Researcher: Which surface of the target, a phosphoribosyltransferase, does this antibody Fv cover?

The target sequence is: MESVIWDKYIHLLNEIQFEDFDLIVAIGSGGIIPAAFIQKKLNIPMRIININYRDPSHKPKYDDAVLLEEKGFPMKNKKILLVDDVSRTGKTLKKAKKYLNGNIIKTFTINGEGDYSFYNQEECLLMPWASIRVVK

The starting design is: VH: QVQLTESGPGLVAPSQSLSITCTVSGFTHTKYDAHWVRQPPGKGLEWLVVIGSNDDKSYNSALKSRLSISKDNSKSQVFLKMNSLQTDDTAMYYCARDNPIQYWGQGTTLTVSS VL: DIELTQSPATLSVTPGDSVSLSCRASQSVSFLVHWYQQKSHESPRLLIKYTDVRASGIPSRFSGSGSGTDFTLSINSVETEDFGMYFCQQAKSGSRTFGGGTKLEIK

The predicted pose of the binder on its target:
């Protein structure tokens, strides 16, 4: 398992020449931390959407991602940077793009295919924030 | 497409000075780090100097007293000057850019010979 | 100054072999090592940046690893276009240096 330390993450982020965007949309929960760092760099508004296809019992509940956030923050005619940490199948990104229909969308992932990415590999990455303990 | 083209004198006598110009084309943005790197015939790469997008400079410590770098953004040019040339300064001279270095010119040969 | 020692100086292999090239720094450079390929009569080409990040367009058979003072470039299943010189570079602030290179050649 490959590890991404904080200093390397910052170096990789600083290399990216982002286009001009109107809005960052983070896919929670994995996309929130990367999106916050990108927002620091771009200094533009950020929104969070949640897409969850599993219930708390860990049993598969849906084939597709389900948008969990309230409907009705419509965005039209915006250029959006859509952010997630990992994209394996593309299902989450596809669902998010459908929700954001009517906009120009570019994607960022730490690991996976995207218009911007750090890695695109099958090996798992250990994120710098993986050592943060979850509060019960 | 990004291209870097070096132009220099080719042949120079010992003790003279080198002036090489790098012309950068095909870029859509104006902020970049620019480097000079040399390679003696049949040998490895030797980094010489960088000028950053903010005009900060850093030099190969062994050669610092003989090197200067400058740029002219209006002409998309980077300049290397090197004084007190000796025969062991004979090399291919590359201009290169970004950090890490990603774009390289094709190089220009300098021969220092009596 | 930080010296980089690459080994072996020459590595003779058959296409399809997997190989590892070593780069050792005289003092810690953290993760700030880059790898370049140079084919005969060509300019260098960036392969791996920051120890283990492939540059754009670099095939997945190239990978990097290491930290601190010991770094490795790995080529899984060498192809005929991979023969040439490989240089590591340290980019810790202040100075930059290249290693002496490893020649990858056909057996």
């Amino acid at each position: 398992m490959e590890s991404v330390i904080w200093d390397k993450y910052i170096h990789l982020l600083n290399e990216i020449q982002f286009e001009d965007f109107d809005l960052i949309v983070a896919i929670g929960s994995g996309g929130i931390i990367p999106a916050a760092f990108i927002q620091k760099k771009l200094n533009i508004p950020m929104r969070i959407i949640n897409i969850n296809y599993r219930d708390p019992s860990h049993k598969p509940k849906y084939d597709d991602a389900v948008l969990l956030e309230e409907k009705g923050f419509p965005m039209k005619n915006k250029k959006i940077l859509l952010v997630d940490d990992v994209s394996r199948t593309g299902k989450t990104l596809k669902k998010a793009k459908k929700y954001l229909n009517g906009n120009i969308i570019k994607t960022f992932t730490i690991n996976g295919e995207g218009d911007y990415s750090f890695y695109n590999q099958e090996e798992c990455l250990l994120m710098p924030w993986a050592s943060i303990r979850v509060v019960k | 497409q990004v291209q870097l083209t070096e132009s220099g004198p080719g042949l120079v006598a010992p003790s003279q000075s080198l002036s090489i110009t790098c012309t950068v084309s095909g870029f859509t943005h104006t902020k970049y780090d620019a480097h000079w790197v040399r390679q003696p015939p049949g040998k490895g790469l030797e980094w010489l100097v960088v000028i950053g997008s903010n005009d900060d400079k850093s030099y190969n410590s062994a050669l610092k007293s003989r090197l200067s770098i400058s740029k002219d953004n209006s002409k998309s040019q980077v300049f290397l000057k090197m004084n007190s040339l000796q025969t062991d300064d004979t090399a291919m001279y590359y201009c290169a850019r970004d950090n890490p270095i990603q774009y390289w010119g094709q190089g220009t040969t300098l021969t220092v010979s009596s | 100054d930080i010296e980089l020692t690459q080994s072996p100086a020459t590595l003779s292999v058959t296409p399809g072999d997997s190989v590892s090239l070593s780069c050792r720094a005289s003092q810690s450079v953290s993760f700030l090592v880059h790898w370049y390929q140079q084919k005969s009569h060509e300019s260098p080409r960036l392969l791996i940046k920051y120890t283990d990040v492939r540059a754009s367009g670099i095939p997945s058979r190239f990978s990097g690893s290491g930290s601190g003072t010991d770094f490795t470039l790995s080529i899984n299943s060498v192809e005929t276009e991979d023969f040439g010189m490989y240089f590591c570079q340290q980019a810790k602030s202040g100075s930059r240096t290249f290693g002496g290179g490893t020649k990858l050649e056909i057996k």

Modeller: It covers one face of a helix near the target's N-terminus, along with neighbouring loops. Binder residues take H: or L: for the heavy or light chain, numbered sequentially along each, and residues without a prefix are the target's. Every structure and binding change here is a computed prediction, not an experimental observation.

From CDR-L1, L:Phe31 lies against Ile5, Asp7, Lys8 and His11, and L:Leu32 against His11. From CDR-L2, L:Tyr50 meets His11 and Leu12, L:Val53 meets Leu12 and Tyr119, and L:Asp52 forms a salt bridge with Lys8. The framework residue L:Lys49 pairs with Glu15.

Researcher: What happens with L:F31D and L:Y50D together?

Modeller: This mutant is predicted to bind worse. Both rings lie against the helix in the starting design, whereas the aspartate version has no reliable placement. Short, charged side chains probably cover that surface poorly, especially near Asp7 and Glu15, though neither mutation can be blamed separately.

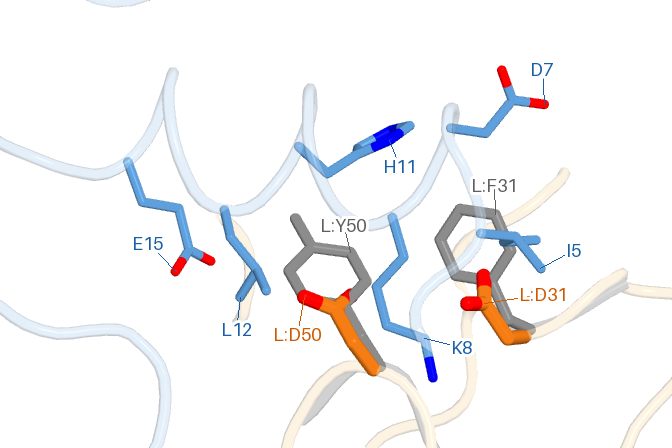
L:F31D and L:Y50D laid onto the earlier pose near Asp7, Lys8, His11 and Leu12, with old side chains gray, new ones orange and target residues blue. These views use one predicted model apiece and draw its polar contacts as dashes; the text follows the consensus of the predictions, so the two can differ.

Researcher: And H:K31N, in CDR-H1?

Modeller: Predicted binding is essentially unchanged. Neither lysine nor asparagine keeps a steady contact with the target. Elsewhere, L:Asp52 settles against Tyr119, without evident benefit. The starting sequence remains the working design, the best so far and the basis for each comparison.

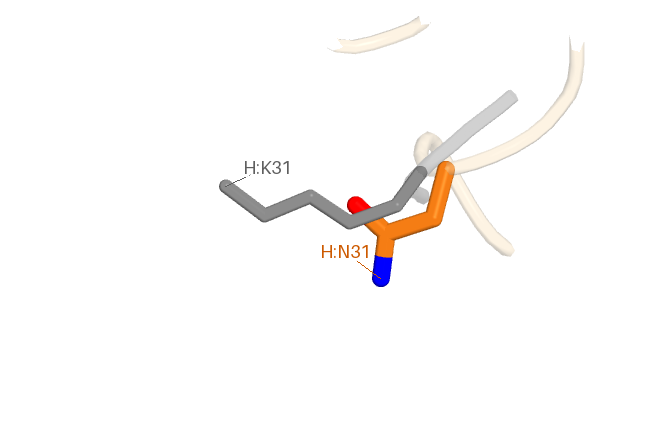
H:K31N, with no target residue near enough to be drawn.

Researcher: How about H:N99H with L:Y50S?

Modeller: The calculation disfavors the pair, and leaves its position on the target uncertain. H:Asn99, in CDR-H3, only grazes Glu15, while L:Tyr50 covers His11 and Leu12. Serine keeps a hydroxyl but lacks the ring's reach, a plausible cause, although the histidine may contribute too.

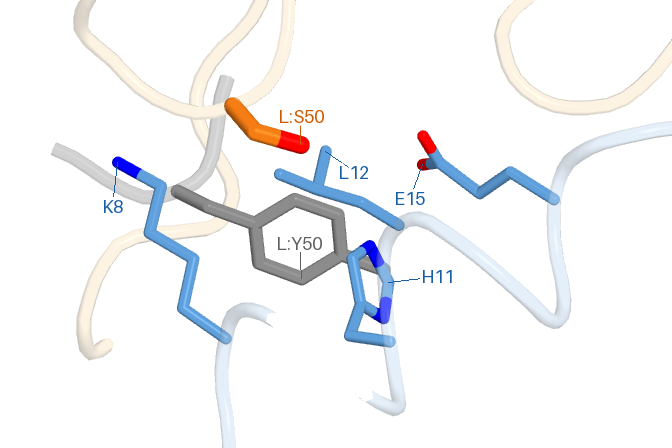
L:Y50S beside Lys8, His11, Leu12 and Glu15.

Researcher: What about L:F31I and L:Y50I?

Modeller: They are expected to reduce affinity. The rings' contacts around His11 give way to a complex that cannot be modelled with confidence. Isoleucine is hydrophobic but branched, which suggests that at least one site needs a ring's flat shape or length.

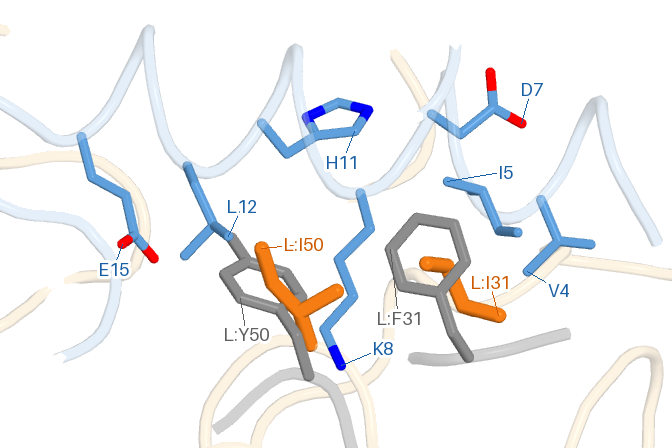
L:F31I and L:Y50I near Asp7, Lys8, His11, Leu12 and Glu15.

Researcher: What does L:L32M do?

Modeller: It is predicted to boost binding. Methionine rests on His11 as leucine does, and L:Tyr50 gains contact with Lys8. The longer, flexible side chain may fit the imidazole more closely and let its neighbours settle. This mutant becomes the working design.

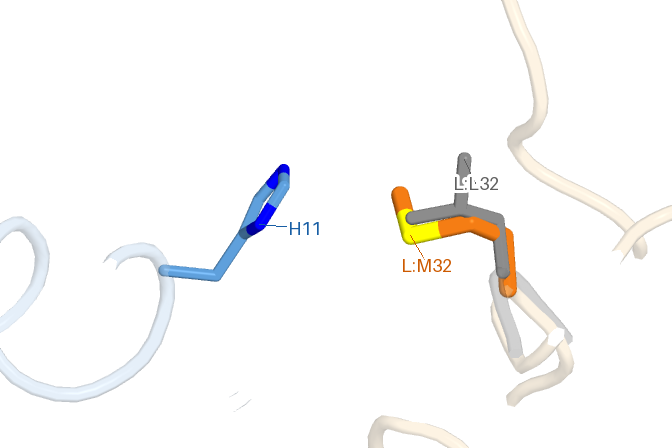
L:L32M next to His11.

Researcher: And L:Y50R on that background?

Modeller: That brings a large predicted loss. The tyrosine here lies along Lys8, His11, Leu12 and Glu15, and hydrogen-bonds to Glu15. Arginine could in principle pair with that glutamate, yet no dependable pose emerges. A flexible cation beside Lys8 and Leu12 seems a poor substitute for the ring.

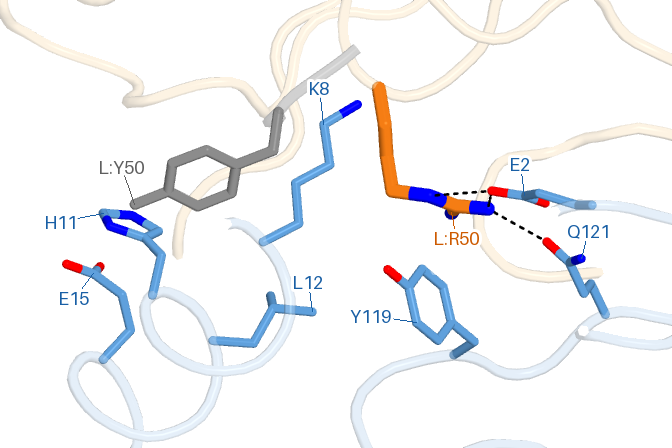
L:Y50R among target residues including Lys8, His11, Leu12 and Glu15.

Researcher: How does L:V53I fare?

Modeller: The calculation favors it, so it joins the working design. Isoleucine keeps valine's contacts with Leu12 and Tyr119, and its extra carbon probably fills this hydrophobic patch better. L:Tyr50 gains a hydrogen bond to His11. Meanwhile L:Lys49 loses its contact and salt bridge with Glu15, so that pairing appears dispensable.

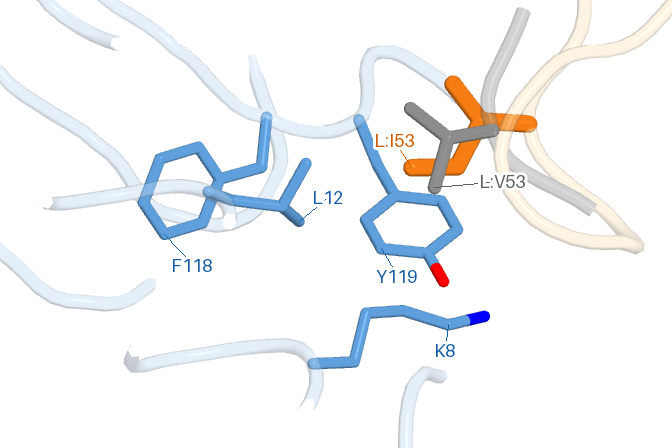
L:V53I beside Lys8, Leu12, Phe118 and Tyr119.

Researcher: What about L:D52G with L:R54M?

Modeller: This mutant is predicted to bind much worse, and its docking is unresolved. In the working design, L:Asp52 pairs with Lys8 and both touches and hydrogen-bonds to Tyr119, while L:Arg54, also in CDR-L2, forms a salt bridge with Glu123. Neither replacement can make those polar interactions, and glycine may loosen the loop. Their separate costs are unknown.

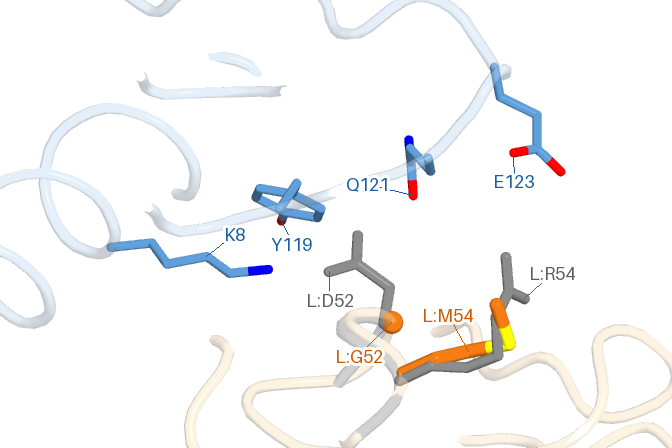
L:D52G and L:R54M laid onto the earlier pose, with Lys8, Tyr119, Gln121 and Glu123.

Researcher: What does H:K31N do in the present working design?

Modeller: Again it makes no appreciable difference to predicted binding. H:Lys31 now makes a backbone hydrogen bond with Gln17, whereas asparagine simply rests against that residue. The exchange looks even, and lysine stays.

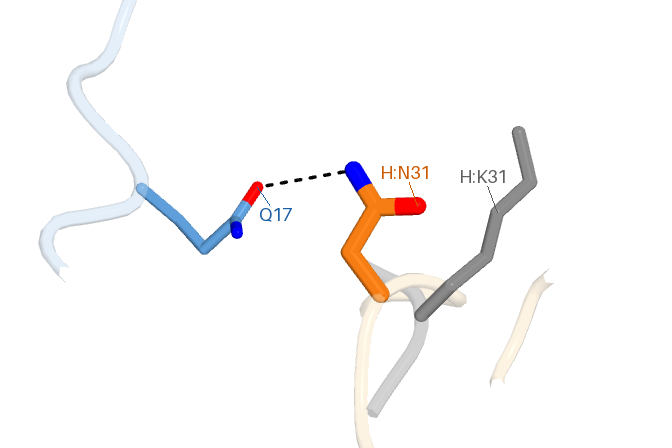
H:K31N next to Gln17.

Researcher: And L:F31L alone?

Modeller: It is predicted to diminish binding sharply. Phenylalanine spans Val4, Asp7, Lys8 and His11, but with leucine the binder finds no convincing placement. As a lone mutation, this points to the ring itself: a smaller aliphatic group apparently cannot cover the same stretch.

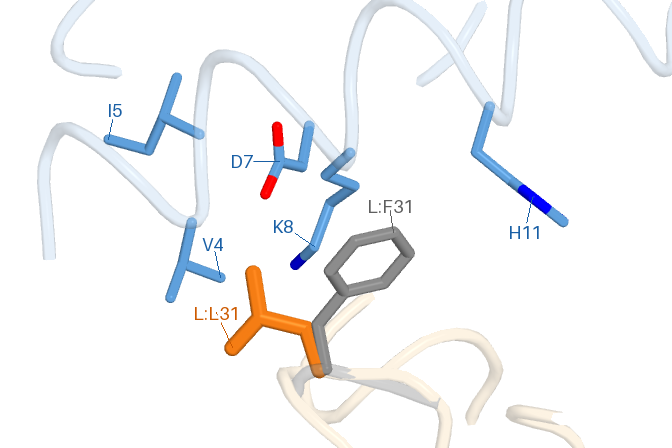
L:F31L laid onto the earlier pose, with Val4, Ile5, Asp7, Lys8 and His11.

Researcher: What comes of L:M32F with L:T51A?

Modeller: A predicted gain, and both are carried forward. Phenylalanine takes over methionine's contact with His11, while position L:51, in CDR-L2, only brushes Lys8 as either threonine or alanine. A ring may suit the imidazole, but the contact partners are unchanged and do not reveal which mutation helps.

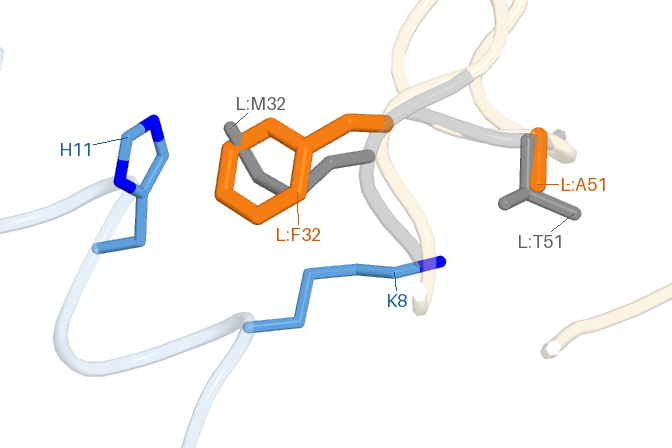
L:M32F and L:T51A near Lys8 and His11.

Researcher: And H:N99P with L:D52S?

Modeller: Together they are expected to enhance affinity, and both enter the working design. Proline sits against Glu15, which asparagine hardly reaches. Serine gives up aspartate's salt bridge with Lys8 and its contacts with Tyr119, and hydrogen-bonds to Glu2 and Lys8 instead. L:Tyr50 also gains packing against Glu15, and L:Ile53 against Lys8.

The aspartate starts out close to Glu2, so a neutral hydroxyl may relieve repulsion, while proline may stiffen CDR-H3. The credit belongs to the pair.

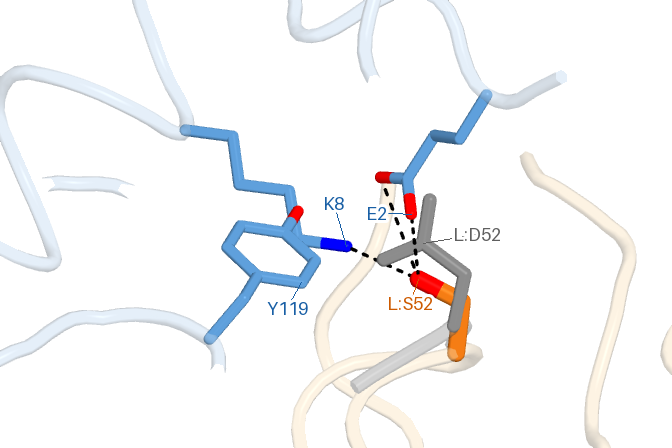
L:D52S with Glu2, Lys8 and Tyr119.

Researcher: How about L:F31G and L:I53N?

Modeller: The calculation strongly disfavors them and yields no trustworthy complex. Glycine removes the ring lying over Asp7, Lys8 and His11. Asparagine puts a polar amide where isoleucine meets Lys8, Leu12 and Tyr119. Either could plausibly undermine the packing.

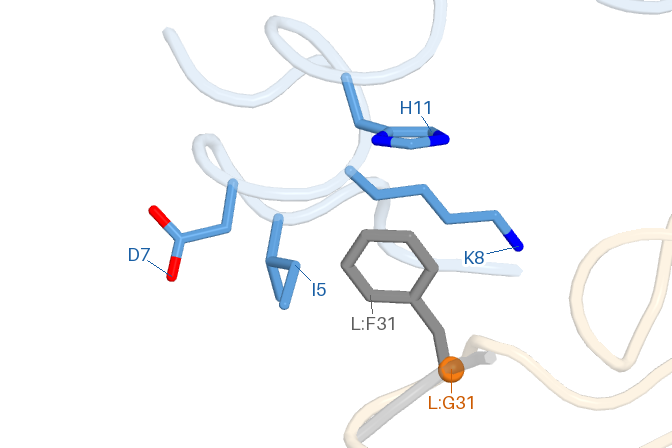
L:F31G laid onto the earlier pose, with Ile5, Asp7, Lys8 and His11.

Researcher: What does L:Y50E do?

Modeller: It is expected to reduce affinity greatly. Tyrosine now has a backbone hydrogen bond with Lys8, hydrogen bonds to His11 and Glu15, and packing against His11, Leu12 and Glu15. The glutamate mutant has no well-defined pose. Repulsion from Glu15 may contribute, but arginine also gives a large predicted loss, so the missing ring is the likelier common cause.

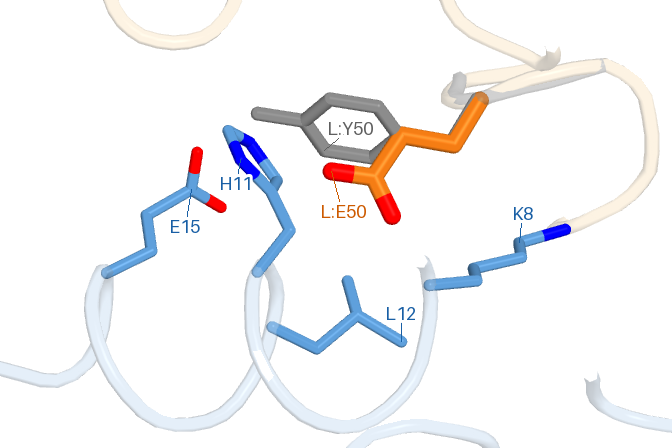
L:Y50E laid onto the earlier pose, with Lys8, His11, Leu12 and Glu15.

Researcher: And L:F31L combined with L:R54M?

Modeller: The predicted loss is large, with the binder's placement left in doubt. The mutations remove the ring on Asp7, Lys8 and His11 and the charge that pairs with Glu123. Since L:F31L alone is strongly disfavored on an earlier background, this says little about the arginine's own worth.

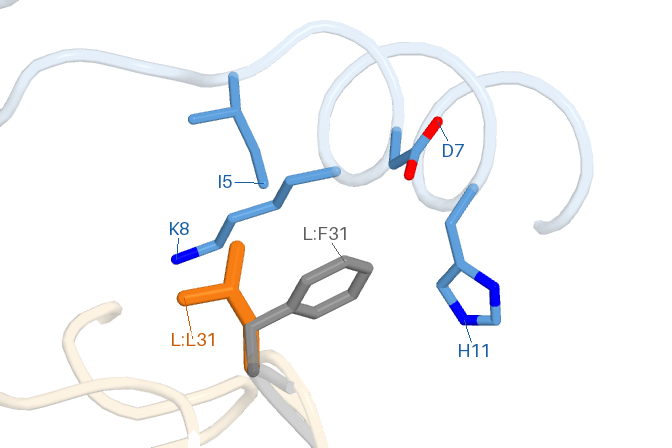
L:F31L laid onto the earlier pose, beside Ile5, Asp7, Lys8 and His11.

Researcher: What about H:K31Y with L:S52Y?

Modeller: That mutant is predicted to bind far worse. The working design has the backbone hydrogen bond between H:Lys31 and Gln17, and those from L:Ser52 to Glu2 and Lys8. With the tyrosines, no arrangement is modelled reliably. A bulky ring may crowd the serine's site, though the heavy-chain mutation could also be responsible.

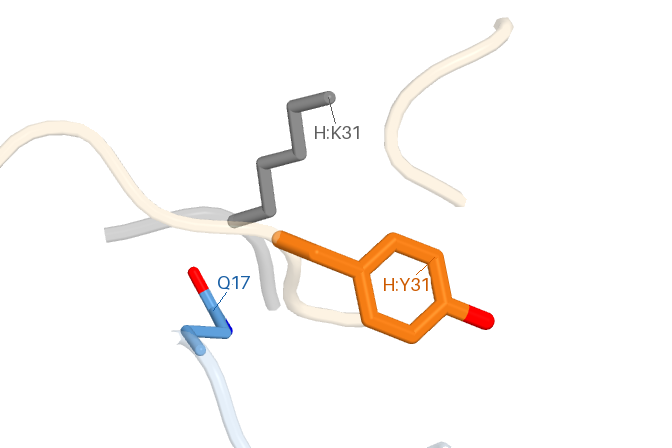
H:K31Y laid onto the earlier pose, next to Gln17.

Researcher: And H:T30E with L:F32H?

Modeller: Predicted binding stays about level, so neither is kept. H:Thr30, in CDR-H1, scarcely reaches Gln17, and glutamate there has no consistent partner. Histidine lies against His11 as phenylalanine does, suggesting that L:32 tolerates a more polar ring, unless the two effects cancel.

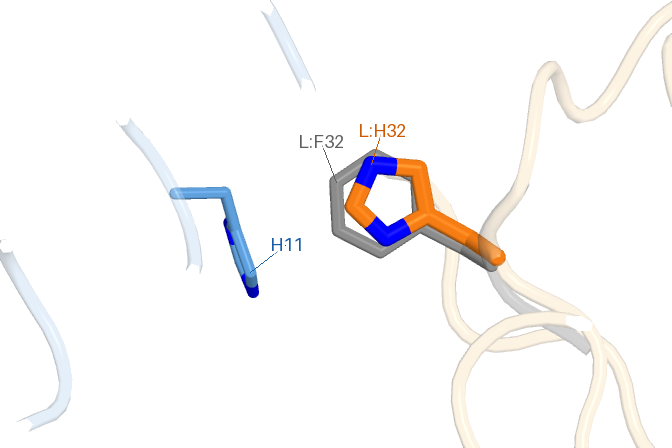
L:F32H next to His11.

Researcher: Which design is best overall?

Modeller: It is the working design carrying H:N99P, L:L32F (by way of methionine), L:T51A, L:D52S and L:V53I. It is predicted to bind far better than the start, with a confidently modelled interface.

Its sequence is: VH: QVQLTESGPGLVAPSQSLSITCTVSGFTHTKYDAHWVRQPPGKGLEWLVVIGSNDDKSYNSALKSRLSISKDNSKSQVFLKMNSLQTDDTAMYYCARDPPIQYWGQGTTLTVSS VL: DIELTQSPATLSVTPGDSVSLSCRASQSVSFFVHWYQQKSHESPRLLIKYASIRASGIPSRFSGSGSGTDFTLSINSVETEDFGMYFCQQAKSGSRTFGGGTKLEIK

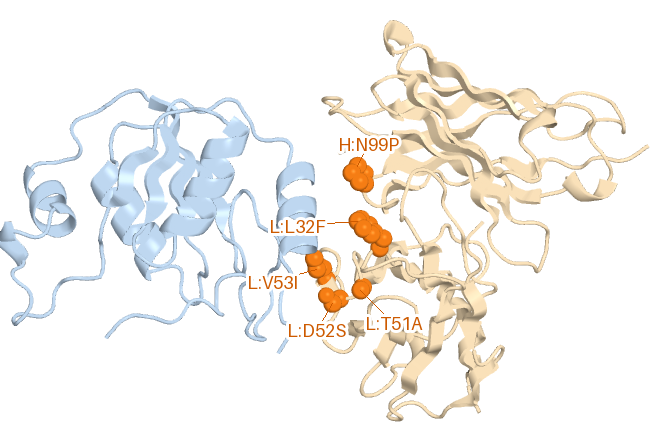
The whole final complex, with the target pale blue, the binder pale orange and side chains that differ from the start as orange spheres.

Researcher: So what does this target want from a binder?

Modeller: The predictions favor light-chain rings on the helix around His11. That means phenylalanine at L:31, across Asp7, Lys8 and His11, and tyrosine at L:50, combining packing with hydrogen bonds to His11 and Glu15. Position L:32 is more permissive: methionine is preferred to leucine, and phenylalanine or histidine also fits against His11.

At L:53 they favor isoleucine over valine against Leu12 and Tyr119. A small, neutral hydrogen-bonding residue at L:52, between Glu2 and Lys8, is favored together with proline at H:99 on Glu15. L:Arg54 supplies a salt bridge to Glu123, though its value is never isolated, and CDR-H1 appears peripheral.

They argue against replacing the rings at L:31 or L:50 with small, aliphatic or charged side chains. Less certainly, because those mutations come in pairs, they discourage glycine or a bulky ring at L:52 and a polar residue at L:53.